# Mutating a nanobody against an Asgard CBS domain-containing protein

The target is a CBS domain-containing protein from the Asgard group: MDKHKELLVRDIMNSDVEVLPMNATVQQAANEMREKEIGSLIIVDPNDSEKPIGIITERDMNNRVVAENKIPNKVLCKEVMSSPVASISPMVKLINAMHQMATQHIKRLIVIEQHKMVGIISQSDILQIAPYLIEVLQDMANIVKESYQTEFTAGYCQLCENWSDILVEVDGLYICPDCKEKQPSLEPSEY

The starting nanobody, numbered sequentially rather than by an antibody scheme: QVQLVESGGGSVQAGGSLRLSCAASGSTDNIQIMGWFRQAPGKEREGVAALDVYDGDTYYADSVKGRFTVSLDNAKNTVYLQMNSLKPEDTALYYCAASNFGWIDFLASDPANYWGQGTQVTVSA

Folding the sequences together gives this model.
Amino acid sequence: MDKHKELLVRDIMNSDVEVLPMNATVQQAANEMREKEIGSLIIVDPNDSEKPIGIITERDMNNRVVAENKIPNKVLCKEVMSSPVASISPMVKLINAMHQMATQHIKRLIVIEQHKMVGIISQSDILQIAPYLIEVLQDMANIVKESYQTEFTAGYCQLCENWSDILVEVDGLYICPDCKEKQPSLEPSEY
Amino acid sequence: QVQLVESGGGSVQAGGSLRLSCAASGSTDNIQIMGWFRQAPGKEREGVAALDVYDGDTYYADSVKGRFTVSLDNAKNTVYLQMNSLKPEDTALYYCAASNFGWIDFLASDPANYWGQGTQVTVSA
């Protein structure tokens, strides 16, 4: 991940959006969720697969179909889906999107550009990268602190990926002293 | 915390033109869409026009297409509504609205987070 670029929604969003038309049945939605191993689908206009109109989740189907003792192949997605759906530009700063989703209790946003659905972003997508974001921000802070004047570079070793306060350059790589000591002078004779 | 201030309302003869302005202030970095709604006496508030702040996409109610133009001055955080060929049916209180999210039917569903006080537009026959 580029440490010197600000993260945008487009950098984290899932561009492979799974859709079904609103006249599809809940049974079709359940099958698609099972086959794709996903918990939600975007519901689109039957005449335009790029026009989102709602979202249907496993929880929607449980609460509004199963708990209501309805027959899934006789219930349409449009009867169960949540609508309208909030959207966001792919050019929004990720940190701003995270803040707005948290404060407004929105777990999923459709990403729209030029009237077209280009992706979806969820709180879970953001949370999966949160530890990495913390590491990137720490690296940026350390670079600023040490960019003034230093003979040594602190950071993550490019071989073991462990943090080191001291990195040395060997053959174009910045590695920790432990990896430098373990660098073989000869390759193993096996394989 | 966003505040929206409208200006440019007034009275005009049918066929005339007016330009409304809406200046946004406060925490405007998160605004995704800005637009205009109107409410005539005895009628429900309806969407008029909106603009996506990031890509400049515009949206119009069918009743105003070809007559009204929405535009944005990013440097001033100001959205404009140029209203041409005005009709008596355009008489209404016009509200500026903004949202931190785009919405698939923003004009139809009225999901704005922030609203202005409104500015009166009166079109005489």

All structures and binding effects here are computed predictions, not measurements.

## Asn30Ser

Is Asn30Ser a gain, a loss or a wash for binding? A predicted loss. In the starting design, Asn30 of CDR1 rests against the target's helical Asn96 and hydrogen-bonds to it. The serine variant cannot be placed reliably on the target. The shorter side chain may fail to reach that partner, and Asn30 stays.

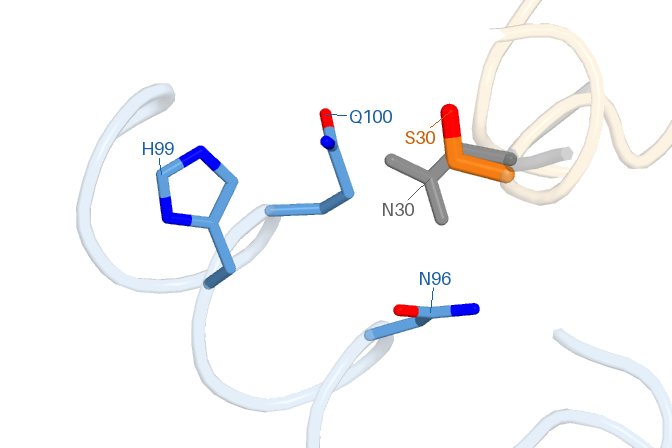
Asn30Ser beside target Asn96, His99 and Gln100, with the old side chain gray, the new one orange and target residues blue. Each close-up shows one of several predicted models, with close polar atoms joined by dashes; the discussion ignores those that don't recur across predictions.

## Phe101Leu

Does Phe101Leu help or harm binding? It is predicted to help. Phe101 in CDR3 touches the target's Ala86, Ile88, Gln100, Gln104, Ile106 and Leu109. Leucine keeps only Gln100, Gln104 and Leu109, and the binder's Asn100 loses its hydrogen bond to target Gln100. Contacts alone do not explain the gain, though a smaller hydrophobic group may fit more comfortably between helix and strand. Leu101 is carried forward.

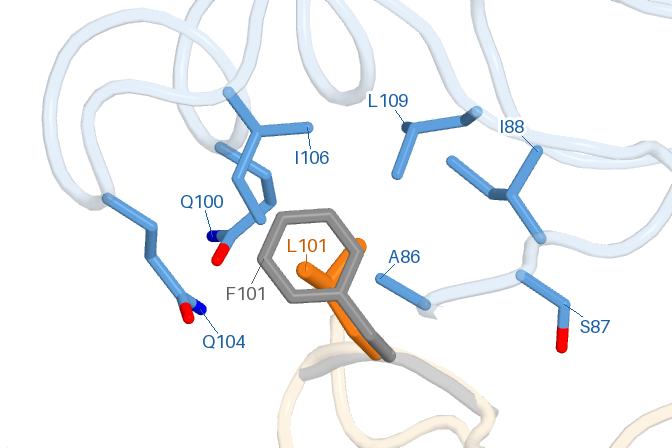
Phe101Leu among target Ala86, Ile88, Gln100, Gln104, Ile106 and Leu109.

## Tyr54Phe/Ile104Glu

Would Tyr54Phe/Ile104Glu bind better or worse than the best design so far? Far worse, by prediction. Tyr54 in CDR2 lies against target Ser89, Met91 and Val92. Ile104 in CDR3 meets target Pro52, Val85 and Ile112, pairing its backbone with Val85. No dependable binding arrangement emerges for the variant. A charge on that hydrophobic patch is a plausible cause, but the missing tyrosine hydroxyl could also matter. Neither mutation is kept.

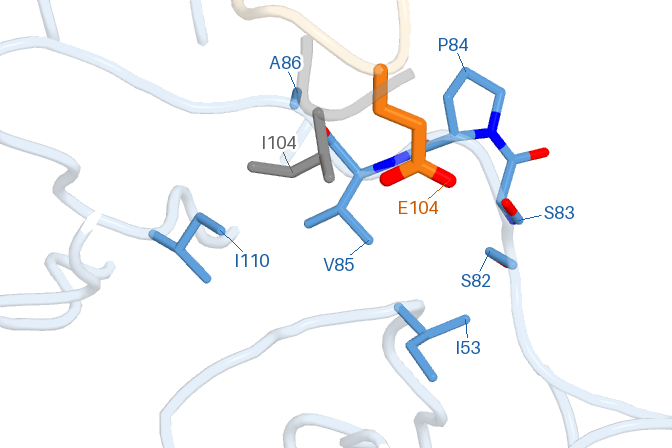
Ile104Glu, laid onto the earlier design's pose, near target Pro84, Val85, Ala86 and Ile110.

## Gly102Leu

Before I order Gly102Leu, does it hurt binding? Yes, predicted binding suffers badly. Gly102 in CDR3 hydrogen-bonds through its backbone to Ser87 on a target strand, including a backbone-to-backbone bond. With leucine, the binder's position becomes uncertain. Such a close approach probably leaves little room for a side chain, or needs a backbone shape that suits glycine. Gly102 stays.

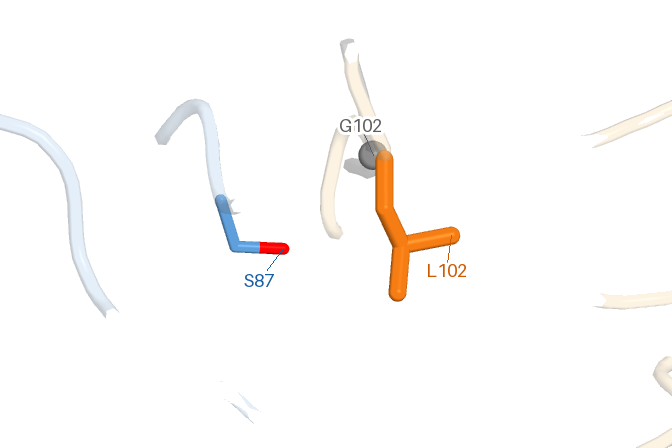
Gly102Leu next to target Ser87.

## Tyr59Arg/Ile104Leu

Is Tyr59Arg/Ile104Leu a gain, a loss or a wash? A predicted wash, so it is set aside. In CDR2, Arg59 gives up tyrosine's contact with target His115. Leu104 retains target Pro52 and Val85, backbone bond included, but loses Ile112. Elsewhere, the binder's Leu101 picks up target Ala86, while its Tyr54 loses Met91 and its Asp55 loses hydrogen bonds to Gln114. Leucine may be tolerated because it stays hydrophobic, although the two mutations could offset each other.

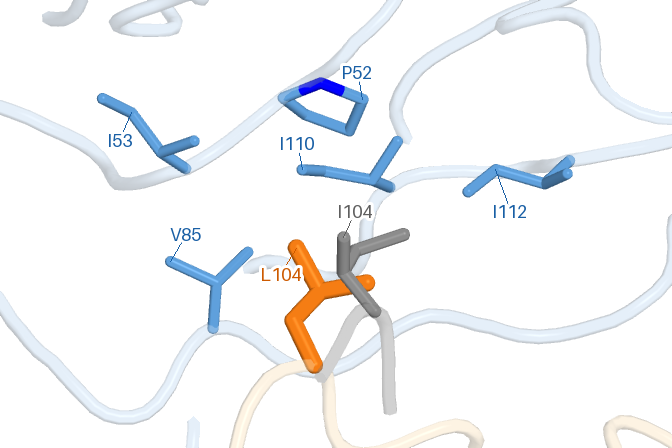
Ile104Leu near target Pro52, Val85, Ile110 and Ile112.

## Gly102Thr/Ser109Tyr

Does Gly102Thr/Ser109Tyr help or harm? It does heavy harm to predicted binding. The binder's Gly102 bonds to target Ser87, and its Ser109, also in CDR3, touches target Pro84. The variant finds no convincing placement and is dropped. Given the leucine result at 102, crowding by the branched threonine is the likelier cause, though this pair cannot separate the effects.

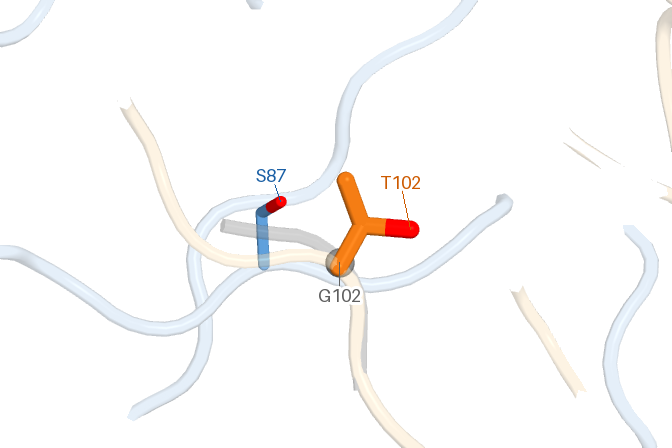
Gly102Thr next to target Ser87.

## Asn100His/Leu101Trp

Would Asn100His/Leu101Trp bind better or worse than the best design so far? The expected binding is much worse. The binder's Asn100 lies against target Gln100, while its Leu101 meets target Gln100, Gln104 and Leu109. With both changed, the complex cannot be modelled with confidence. Neighboring rings may overfill the space beside the helix, but neither can be blamed individually, and neither is kept.

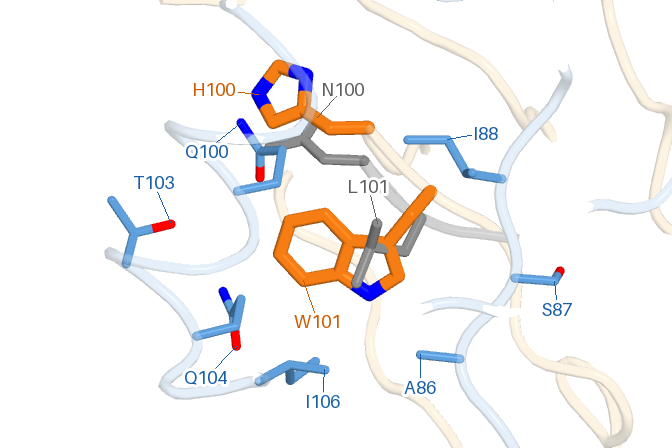
Asn100His/Leu101Trp near target Ala86, Ile88, Gln100, Thr103, Gln104 and Ile106.

## Ile104Ser

If I order Ile104Ser, should I expect weaker binding? Yes, it is predicted to suffer. Serine preserves the backbone pairing with target Val85 and adds a side-chain hydrogen bond to that backbone, but loses the packing against Pro52, Val85 and Ile112. The binder's Trp103 also loses target Val85, and its Asp55 and Asp57 each lose an interaction with Gln114. An added hydrogen bond apparently cannot replace hydrophobic coverage here, so Ile104 stays.

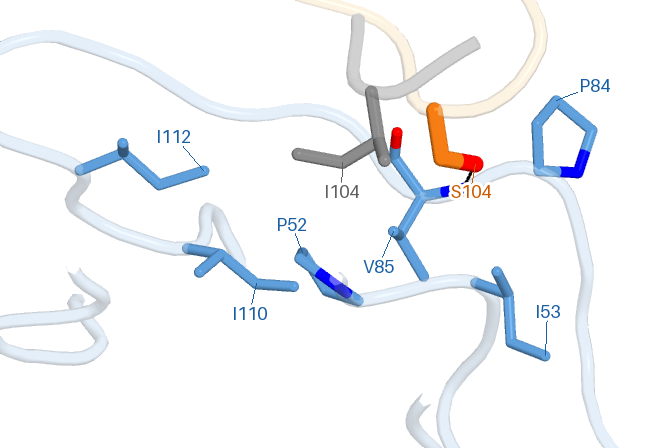
Ile104Ser near target Pro52, Val85, Ile110 and Ile112.

## Thr58Ala

Is Thr58Ala a gain, a loss or a wash? A wash, as modelled. Threonine and alanine at this CDR2 position both only graze target His115, suggesting that the side chain contributes little. Thr58 remains.

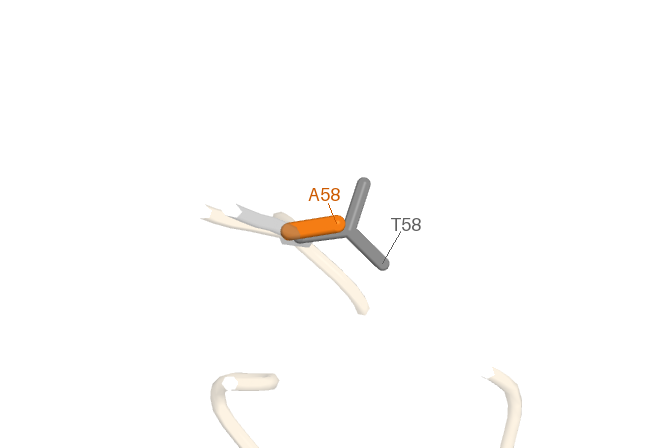
Thr58Ala, with no target residue close enough to be drawn.

## Asp55Phe/Leu101Tyr

Does Asp55Phe/Leu101Tyr help or harm? The predicted harm is large. Asp55 in CDR2 hydrogen-bonds to Gln114 in a target loop, and Leu101 sits against target Gln100, Gln104 and Leu109. The variant has no trustworthy binding geometry. Phenylalanine cannot make aspartate's side-chain bond, while tyrosine brings bulk and a hydroxyl to a site that prefers leucine over phenylalanine. Either could be responsible, and both are discarded.

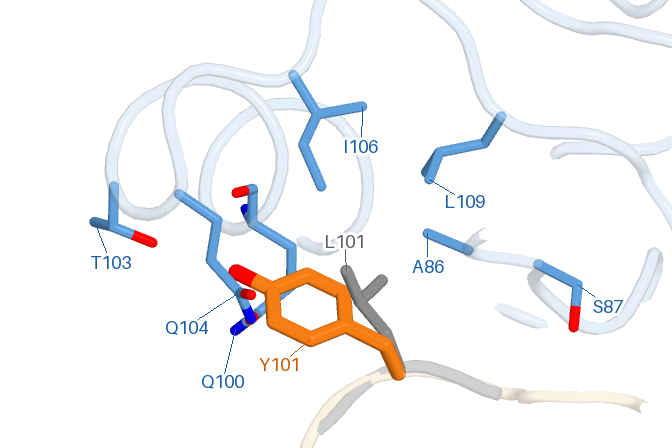
Leu101Tyr, laid onto the earlier design's pose, near target Ala86, Gln100, Gln104, Ile106 and Leu109.

## Asp57Asn/Leu101Ser

Would Asp57Asn/Leu101Ser bind better or worse than the best design so far? It is computed to bind far worse. Asp57 in CDR2 touches target Gln114 and His115 and hydrogen-bonds to the His115 backbone. Asparagine keeps its shape without the charge, whereas serine at 101 removes the hydrophobic group facing target Leu109. Where the variant sits is unclear. The lost packing seems the likelier cause, but is not tested alone. Neither mutation is retained.

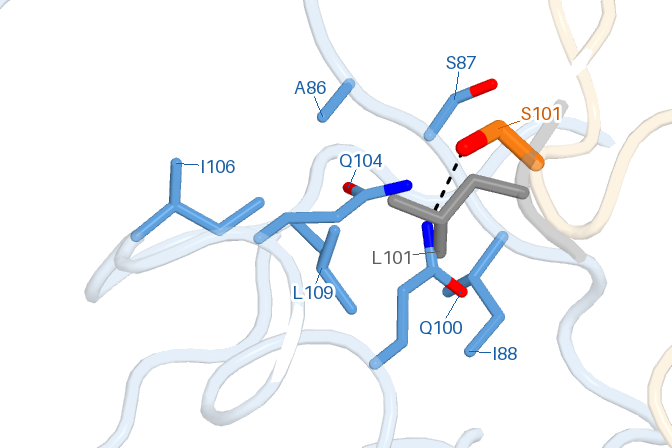
Leu101Ser among target Ala86, Ile88, Gln100, Gln104, Ile106 and Leu109.

## Asp57Ser

Before Asp57Ser goes on my order sheet, does it hurt binding? No, it is predicted to help. Serine still touches target His115, but gives up the Gln114 contact and the bond to the His115 backbone. The binder's neighboring Thr58 gains a hydrogen bond from its own backbone to His115. A smaller, uncharged residue may let CDR2 settle more favorably against this loop. Ser57 joins Leu101 in the best design so far.

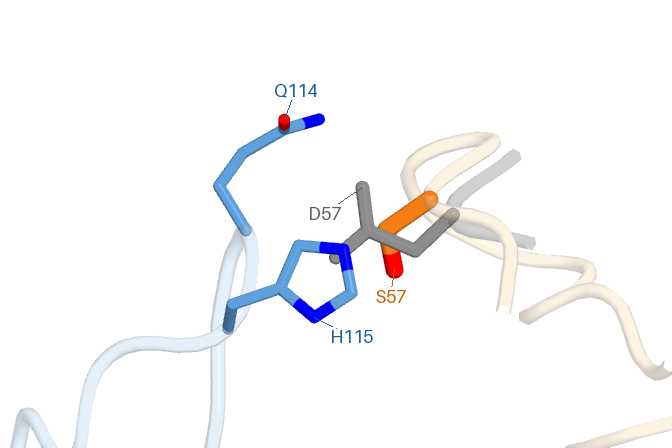
Asp57Ser beside target Gln114 and His115.

## Ser109Tyr/Asp110Asn

Is Ser109Tyr/Asp110Asn a gain, a loss or a wash? A predicted gain, and both mutations are carried forward. Tyr109 touches target Pro84, as serine did, while binder position 110 in CDR3 has no persistent contact either way. A ring can pack well against proline, and removing a charge may affect the binder's loop, but the contacts do not settle which matters. Tyrosine's acceptance here also points to Gly102Thr as the trouble in its earlier pairing.

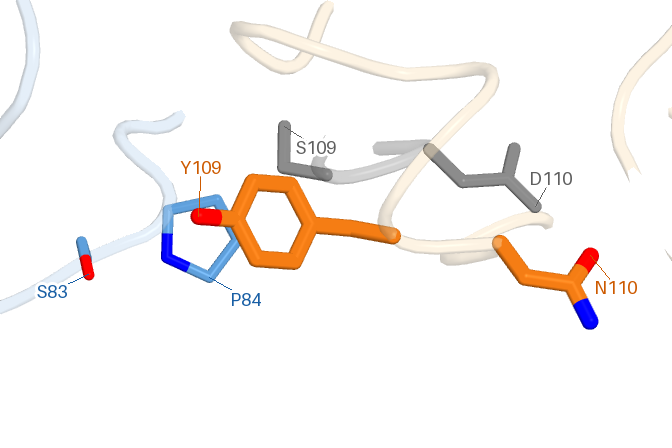
Ser109Tyr/Asp110Asn near target Ser83 and Pro84.

## Ile104Val/Tyr109Gly

Does Ile104Val/Tyr109Gly help or harm? It harms predicted binding, and the binder shifts. Val104 keeps target Val85 and Ile112 but loses Pro52, Ile110 and the backbone pairing with Val85, instead touching and bonding to Ser87. Gly109 no longer holds target Pro84.

The binder's Gln32 gains target Val92, its Trp103 bonds to Ser87, and its Ser57 trades His115 for Gln114. Its Tyr59 and Asn100 lose target His115 and Gln100, respectively. Trimming both side chains may let CDR3 slip, though their shares are unknown. The variant is dropped.

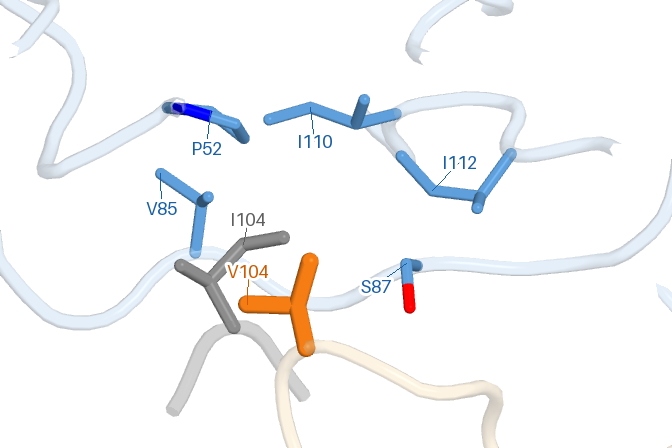
Ile104Val near target Pro52, Val85, Ser87, Ile110 and Ile112.

## Tyr109Asn

Would Tyr109Asn bind better or worse than the best design so far? Neither, as the predictions are about the same. Asparagine still touches target Pro84, so an aromatic ring seems unnecessary. That weakens the case for ring packing as the source of the Ser109Tyr/Asp110Asn gain. Tyr109 stays.

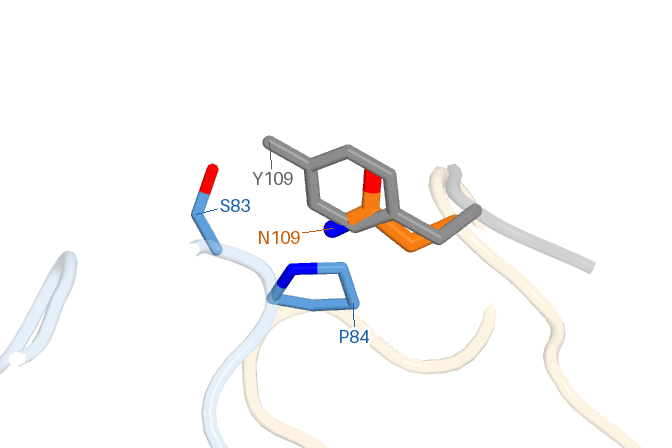
Tyr109Asn beside target Ser83 and Pro84.

## Gly26Asp

Before I order Gly26Asp, does it hurt binding? No, it is predicted to be essentially neutral. Neither residue at this CDR1 position makes lasting contact with the target, so the added charge probably has little to act on. Gly26 remains.

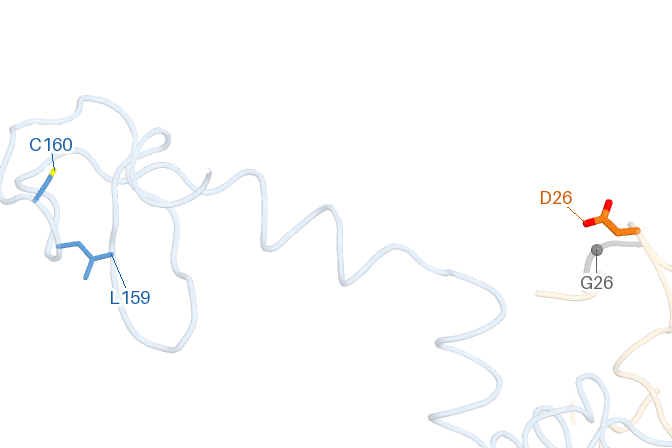
Gly26Asp with target Leu159 and Cys160.

## What the predictions favor against this target

The best design overall carries Asp57Ser/Phe101Leu/Ser109Tyr/Asp110Asn. Its predicted binding is far better than the start's, although confidence in the modelled interface is only moderate.

The final sequence: QVQLVESGGGSVQAGGSLRLSCAASGSTDNIQIMGWFRQAPGKEREGVAALDVYDGSTYYADSVKGRFTVSLDNAKNTVYLQMNSLKPEDTALYYCAASNLGWIDFLAYNPANYWGQGTQVTVSA

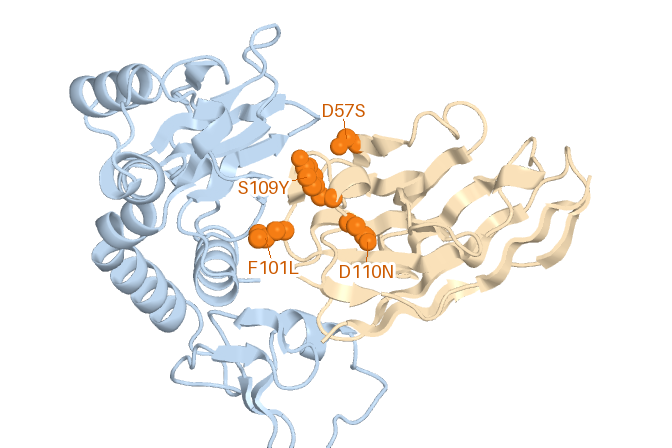
The whole final complex, with the target pale blue, the binder pale orange and side chains that differ from the start as orange spheres.

The predictions favor an interface centered on CDR3. Glycine at binder position 102 lets the backbone bond to target Ser87. Position 101 does best with leucine, a medium-sized hydrophobic residue facing target Gln100, Gln104 and Leu109. Position 104 favors isoleucine, or possibly leucine, covering the patch around target Pro52 and Val85. Trp103, never varied, lies over target Pro84, Val85, Ala86 and Ile106. At binder position 109, tyrosine and asparagine serve about equally against Pro84, both alongside the binder's Asn110.

In the other loops, the predictions favor asparagine at 30 to bond with target Asn96, and a small, neutral serine at 57 beside target His115. The binder's Tyr54 and Asp55 keep their contacts around target Met91 and Gln114, but neither is tested alone.

The clearest things to avoid are a bulky side chain at binder position 102 and serine at 30 or 104. With less certainty, because they come from paired mutations, the predictions also disfavor a negative charge at 104, tryptophan, tyrosine or serine at 101, and shrinking 104 and 109 together.